# Side-chain swaps in a minibinder against a small heat shock protein

The target was the small heat shock protein from Sulfurihydrogenibium.

Target sequence: MLSFEKPPIDILEDEEKYIVIIDLPGCKREDIEITGDEKTLKIRALKSINLPGKYILMERFTGIVKRSIRFSQYIDISKGKAVYENGCLVIYIPKAKNQFIIDTICKISIF

Starting binder: NQEERLLLEKEYEAEMAKIRAIFRKYERKIKKAGGKGDLKIAAQGRAEKKKHIEHADMLLDQIVAFELLERRYAKRLAAQ

Structure prediction before any mutation:
Amino acid sequence: MLSFEKPPIDILEDEEKYIVIIDLPGCKREDIEITGDEKTLKIRALKSINLPGKYILMERFTGIVKRSIRFSQYIDISKGKAVYENGCLVIYIPKAKNQFIIDTICKISIF
Amino acid sequence: NQEERLLLEKEYEAEMAKIRAIFRKYERKIKKAGGKGDLKIAAQGRAEKKKHIEHADMLLDQIVAFELLERRYAKRLAAQ
Repeated sequence: MLSFEKPPIDILEDEEKYIVIIDLPGCKREDIEITGDEKTLKIRALKSINLPGKYILMERFTGIVKRSIRFSQYIDISKGKAVYENGCLVIYIPKAKNQFIIDTICKISIF
Repeated sequence: NQEERLLLEKEYEAEMAKIRAIFRKYERKIKKAGGKGDLKIAAQGRAEKKKHIEHADMLLDQIVAFELLERRYAKRLAAQ
């Protein structure tokens, strides 16, 4: 059975958007996947070690990182943007301008 | 194994295609309605895609788990 790590997050909000800030040290950008729909955001990441050698001490988490966020207001996931830098993932998600918009599941590009 | 992961990825893309088709259907209905009733039509669209979203989410979890297991196996072989 694989264990999951639940990374710490902060969520900022203004009138137009949400900003989600996630500590994700030890990931490669290509190993982070951000998906969501009109109300939810999911982050999945793989923490692995890419260095040779056998462990003689293993205290750092390696495995799957997951976090799910359900927002109180509808979001426009298709316009989401993310930056991953220095082990920190920052996701910018606009609020939906009206409640008539239905969204598909979208992947957010990470820069 | 790699074959199993690729099959899951194919199933994931099939679910995503269904979700996109539902999205396009209800987007057209909302555009055509042009006013009152748009919230009801949007809610119907969200309800119709719900099971496909749940299935796609479950497939994505499995795909990520297979990727982790593959990397752990490869690292063990490289350490021999």

None of these binders was made or assayed; all structures and binding outcomes were computed.

Variant 1. Predicted binding strength for D61I was lower than for the parent (the best design so far, here the starting binder). The swap replaced an acid on the binder's second helix with a branched hydrocarbon. Neither design had a reliable placement on the target, so no particular contact could be blamed.

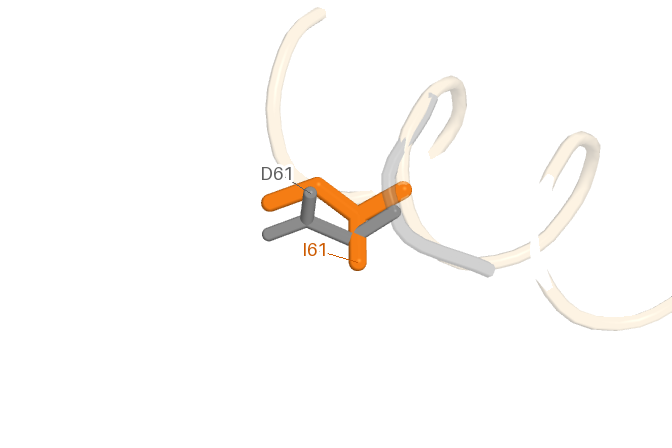
D61I, with the parent overlaid on the variant's pose, the old side chain gray and the new one orange; target residues, blue in the close-ups, are too distant to appear here. The close-ups each come from a single predicted structure, whose polar contacts are dashed; a bond that most other predictions lack is treated as absent in the text.

Variant 2. Carrying R71K, the binder formed a weaker predicted interaction than the parent did. This second-helix swap kept the positive charge but gave up arginine's broad, hydrogen-bonding guanidinium group. With both poses uncertain, that group's importance could only be inferred.

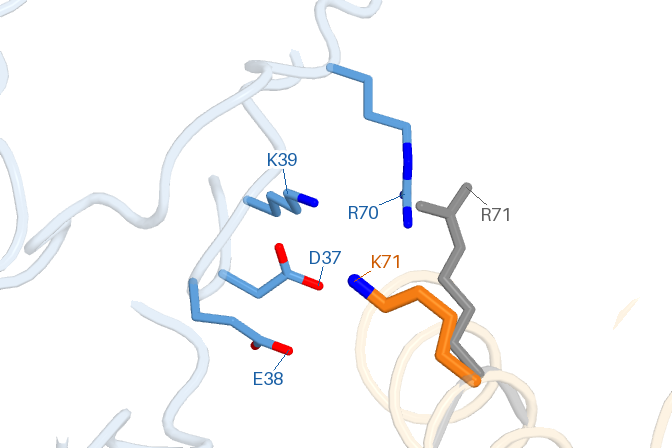
R71K, with the parent overlaid, near target D37, E38, K39 and R70.

Variant 3. In the model, M16Y appeared to leave the binder worse at binding the target. A flexible thioether on the first helix became a bulky aromatic ring. The ring may have been harder to accommodate, but no dependable pose showed this.

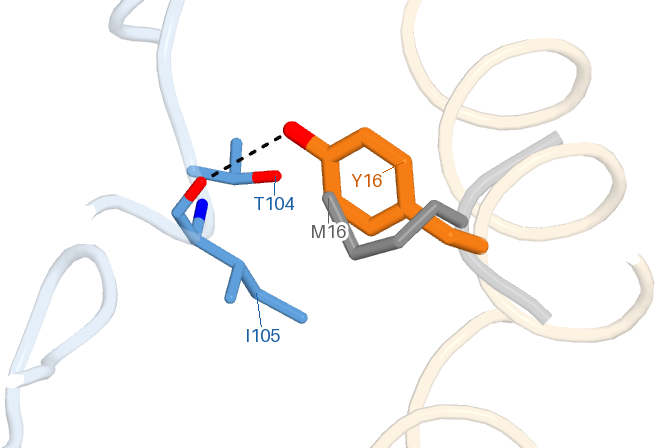
M16Y, with the parent overlaid, beside target T104 and I105.

Variant 4. The computed interaction of the L68H variant lost strength against the parent. A polar imidazole replaced a hydrophobic side chain on the second helix. The result hinted that nonpolar surface mattered there, although the interface remained undefined.

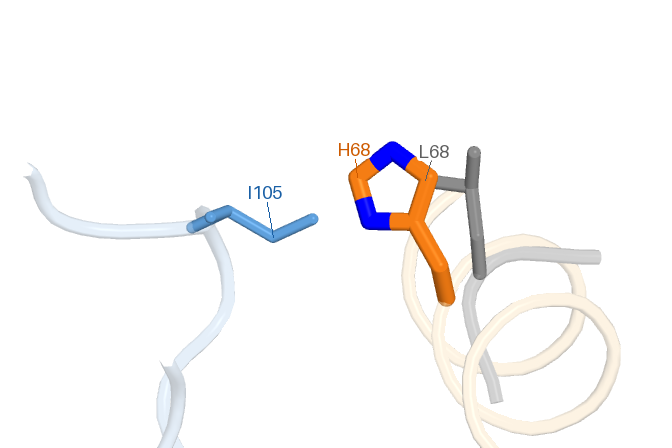
L68H, with the parent overlaid, near target I105.

Variant 5. What K49E produced was weaker predicted binding. The swap turned a second-helix charge from positive to negative, which would be costly near target acids, but neither design was placed well enough to identify a partner.

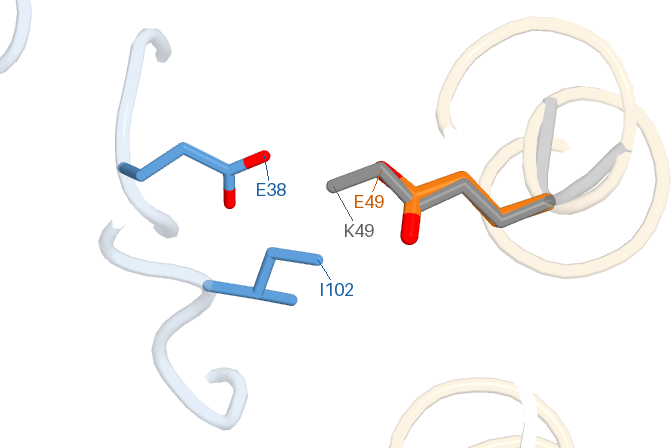
K49E, with the parent overlaid, alongside target E38 and I102.

Variant 6. Judged against the parent, the V64D variant's modelled hold on the target was looser. A small hydrophobic group on the second helix became a carboxylate, which is expensive to remove from water. The uncertain poses could not establish whether that penalty applied.

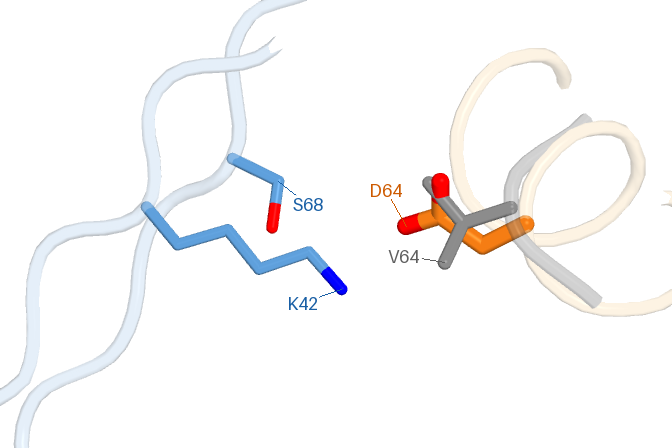
V64D, with the parent overlaid, near target K42 and S68.

Variant 7. Computed binding strength for D57E came out lower than for the parent. This second-helix acid kept its charge and grew by one methylene. Reach may therefore have mattered, though there were no trustworthy contacts to compare.

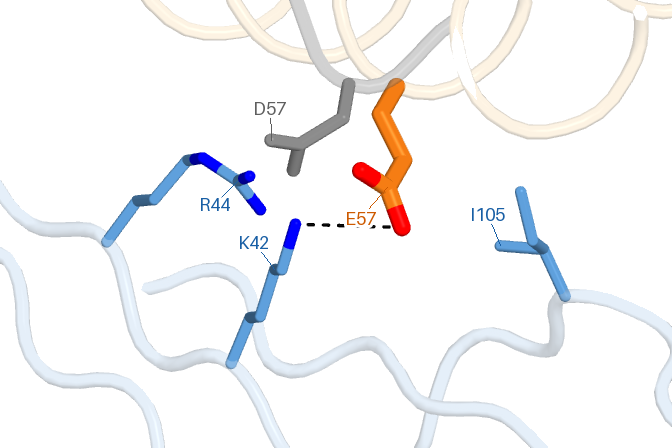
D57E with target K42, R44 and I105.

Variant 8. With G45E, the binder made an interaction predicted to be weaker than the parent's. Glutamate generally suits a helix better than glycine, but it also added bulk and charge to the second helix. The poses were too doubtful to explain the decline.

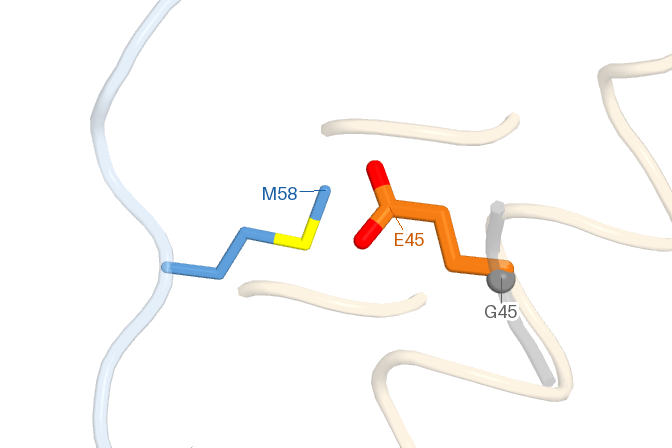
G45E, with the parent overlaid, near target M58.

Variant 9. D38F appeared, in the model, to make the design a poorer binder. An acid near the start of the second helix became aromatic. Aspartate often stabilizes the beginning of a helix, a possible explanation that no reliable pose could check.

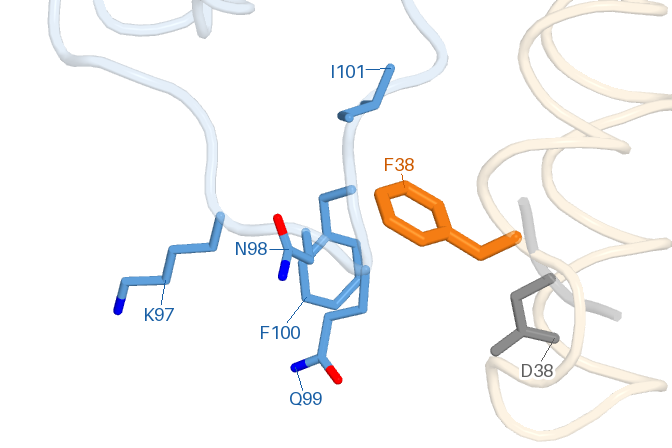
D38F beside the target stretch from K97 to I101.

Variant 10. The modelled interaction of the K49R variant lost strength relative to the parent. Its placement was again unresolved. Since glutamate and arginine both fell short at this second-helix position, lysine's shape seemed to matter, and positive charge alone was not enough.

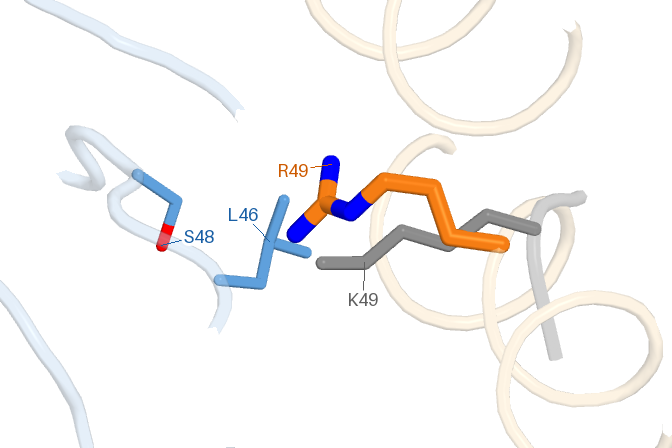
K49R, with the parent overlaid, near target L46 and S48.

Variant 11. R46F produced weaker binding in the prediction. Phenylalanine kept a large, flat group on the second helix but offered neither charge nor side-chain hydrogen bonds. Without a settled pose, any lost partners could not be named.

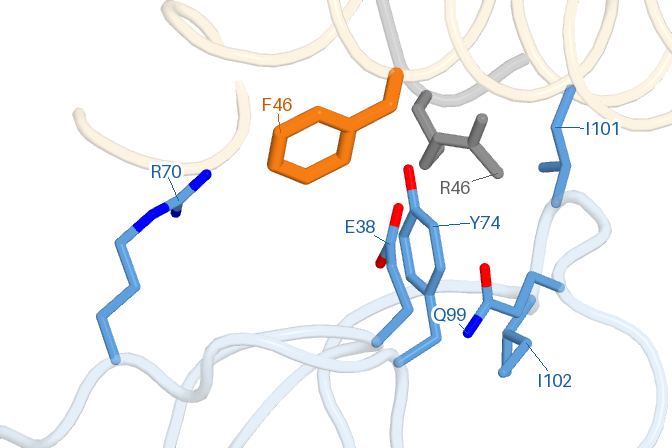
R46F among target E38, R70, Y74, Q99, I101 and I102.

Variant 12. Compared with the parent, the L68N variant had a looser predicted grip. Asparagine, like histidine, put a polar group in place of this second-helix leucine. Together the two suggested a need for hydrophobic character, although neither yielded dependable contacts.

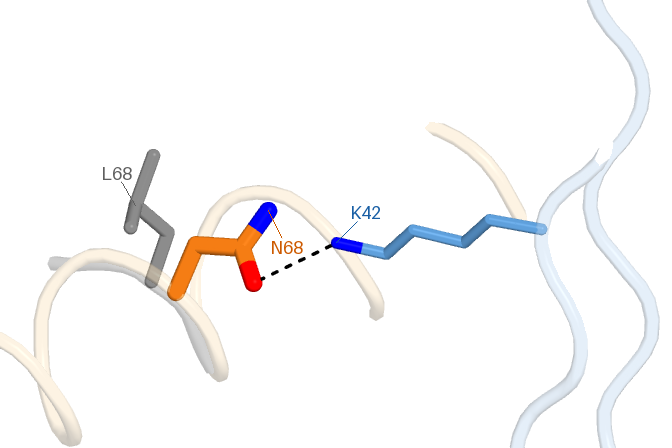
L68N, with the parent overlaid, near target K42.

Variant 13. Expected binding strength for I30A was below that of the parent, which was still the starting binder. Trimming this first-helix side chain to a methyl group may have cost packing within the binder or against the target. The unreliable poses could not distinguish the two.

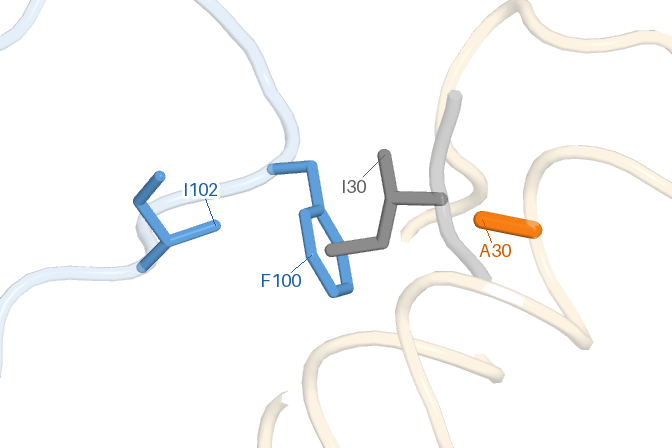
I30A with target F100 and I102.

Variant 14. Carrying E67K, the binder formed a far stronger predicted interaction than the parent did. Unlike its predecessor, this variant took a well-defined position on the target, yet the new lysine on the second helix only grazed target L46. So slight a contact did not explain the gain, which may have come from removing an unfavorable negative charge or shifting the binder's overall electrostatics. The E67K variant became the parent.

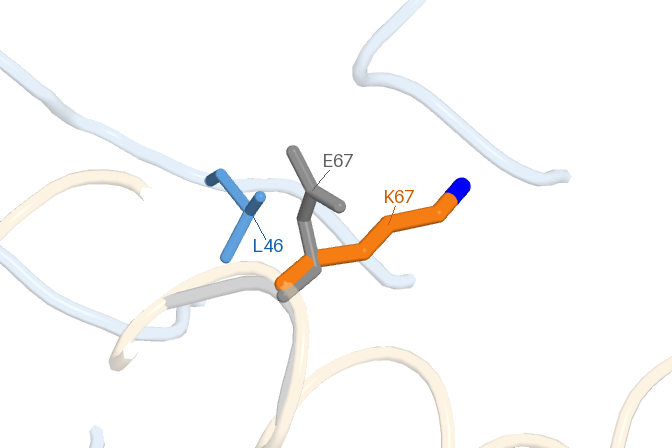
E67K beside target L46.

Variant 15. In the model, F23K appeared to leave the binder much better at binding the target. The old phenylalanine, on the first helix, had rested against target I102. Lysine kept that contact, extended along target D103 and T104, donated a hydrogen bond to the I102 backbone and formed a salt bridge with D103. Its hydrocarbon stem and charged tip plausibly suited a loop in which a hydrophobic residue adjoins an acid. Elsewhere, binder I19 and R20 settled against target T104 and binder A42 met target F100, while binder D57 lost its packing against target K42. F23K was carried forward with E67K.

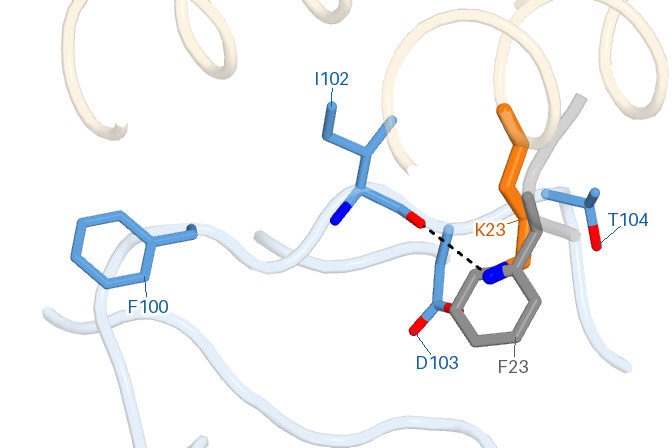
F23K with target F100, I102, D103 and T104.

Variant 16. The predicted interaction of the R46F variant, now built on F23K+E67K, lost a great deal of strength against the parent. From the second helix, arginine had paired with target E38, lain against and hydrogen-bonded to target Y74, and bonded to the target backbone at Q99 and I101. Phenylalanine touched target E38, Y74, I101 and I102 but supplied none of those polar links. The hydrogen bond from binder K23 to the target I102 backbone also disappeared, as did the salt bridge between binder D61 and target K42. Packing alone apparently could not replace arginine's network, and the swap was dropped.

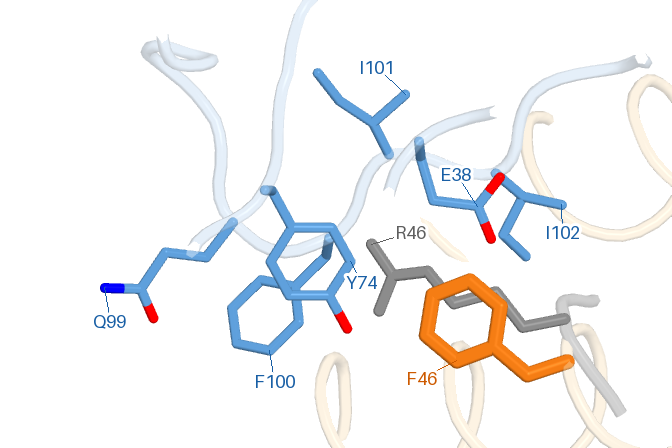
R46F among target E38, Y74 and Q99 to I102.

Variant 17. What K75E produced was essentially unaltered predicted binding. Lysine, late in the second helix, had leaned on target I49, whereas glutamate only brushed target S48 and I49. The salt bridge from binder D61 to target K42 was also lost. Neither side chain at position 75 had a charged partner on the target, which may explain why reversal was tolerated. The parent was retained.

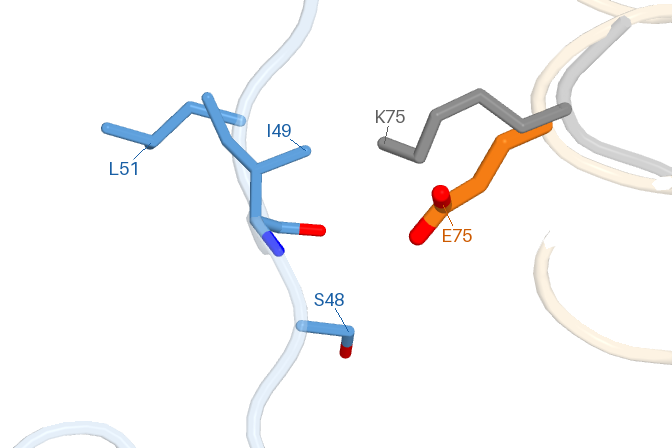
K75E near target S48, I49 and L51.

The best design overall was F23K+E67K, with a confidently modelled interface and predicted binding far stronger than that of the starting binder.

Final sequence: NQEERLLLEKEYEAEMAKIRAIKRKYERKIKKAGGKGDLKIAAQGRAEKKKHIEHADMLLDQIVAFKLLERRYAKRLAAQ

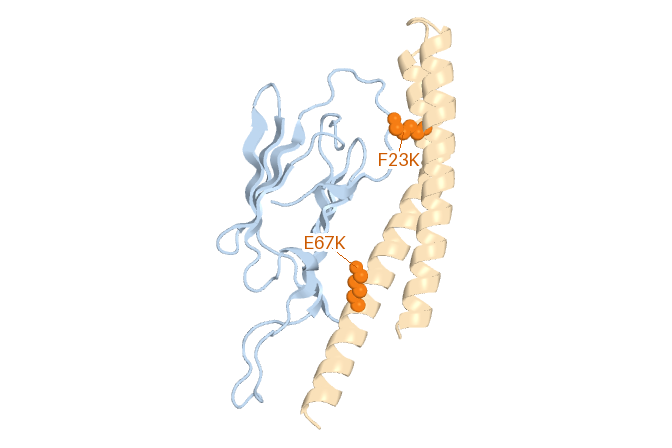
The final complex, with the target pale blue, the binder pale orange and the swapped side chains K23 and K67 as orange spheres.

The predictions favored a binder that held the target loop from Q99 to I105 through both packing and backbone hydrogen bonds. In the final model, binder M16, I19, R20, Y26, D38, L39, A42 and I53 lined this loop. Binder K23, R46 and K49 bonded to its backbone while pairing with target acids: K23 with D103, R46 with E38, and K49 with D37 and E38. Basic side chains were preferred to phenylalanine at 23 and 46, and lysine to either glutamate or arginine at 49.

Along the target's strands, the favored pattern was acidic, then hydrophobic. Binder D57 and D61 formed salt bridges with target K42 and R44, and D61 also reached target K66. Binder V64 and L68 covered target L46 and I64, and just beyond them binder R71 engaged target D31 and S48. Lysine was strongly preferred to glutamate at binder position 67 despite minimal contact, whereas position 75 accepted either charge.

The predictions argued most clearly against giving up the polar network of binder R46. They also disfavored polar groups at binder positions 64 and 68, a hydrophobic residue at 61, a longer acid at 57, lysine at 71, added bulk at 16, 38 and 45, and truncation at 30. These further cautions were less secure, because they came from designs whose placement on the target was uncertain.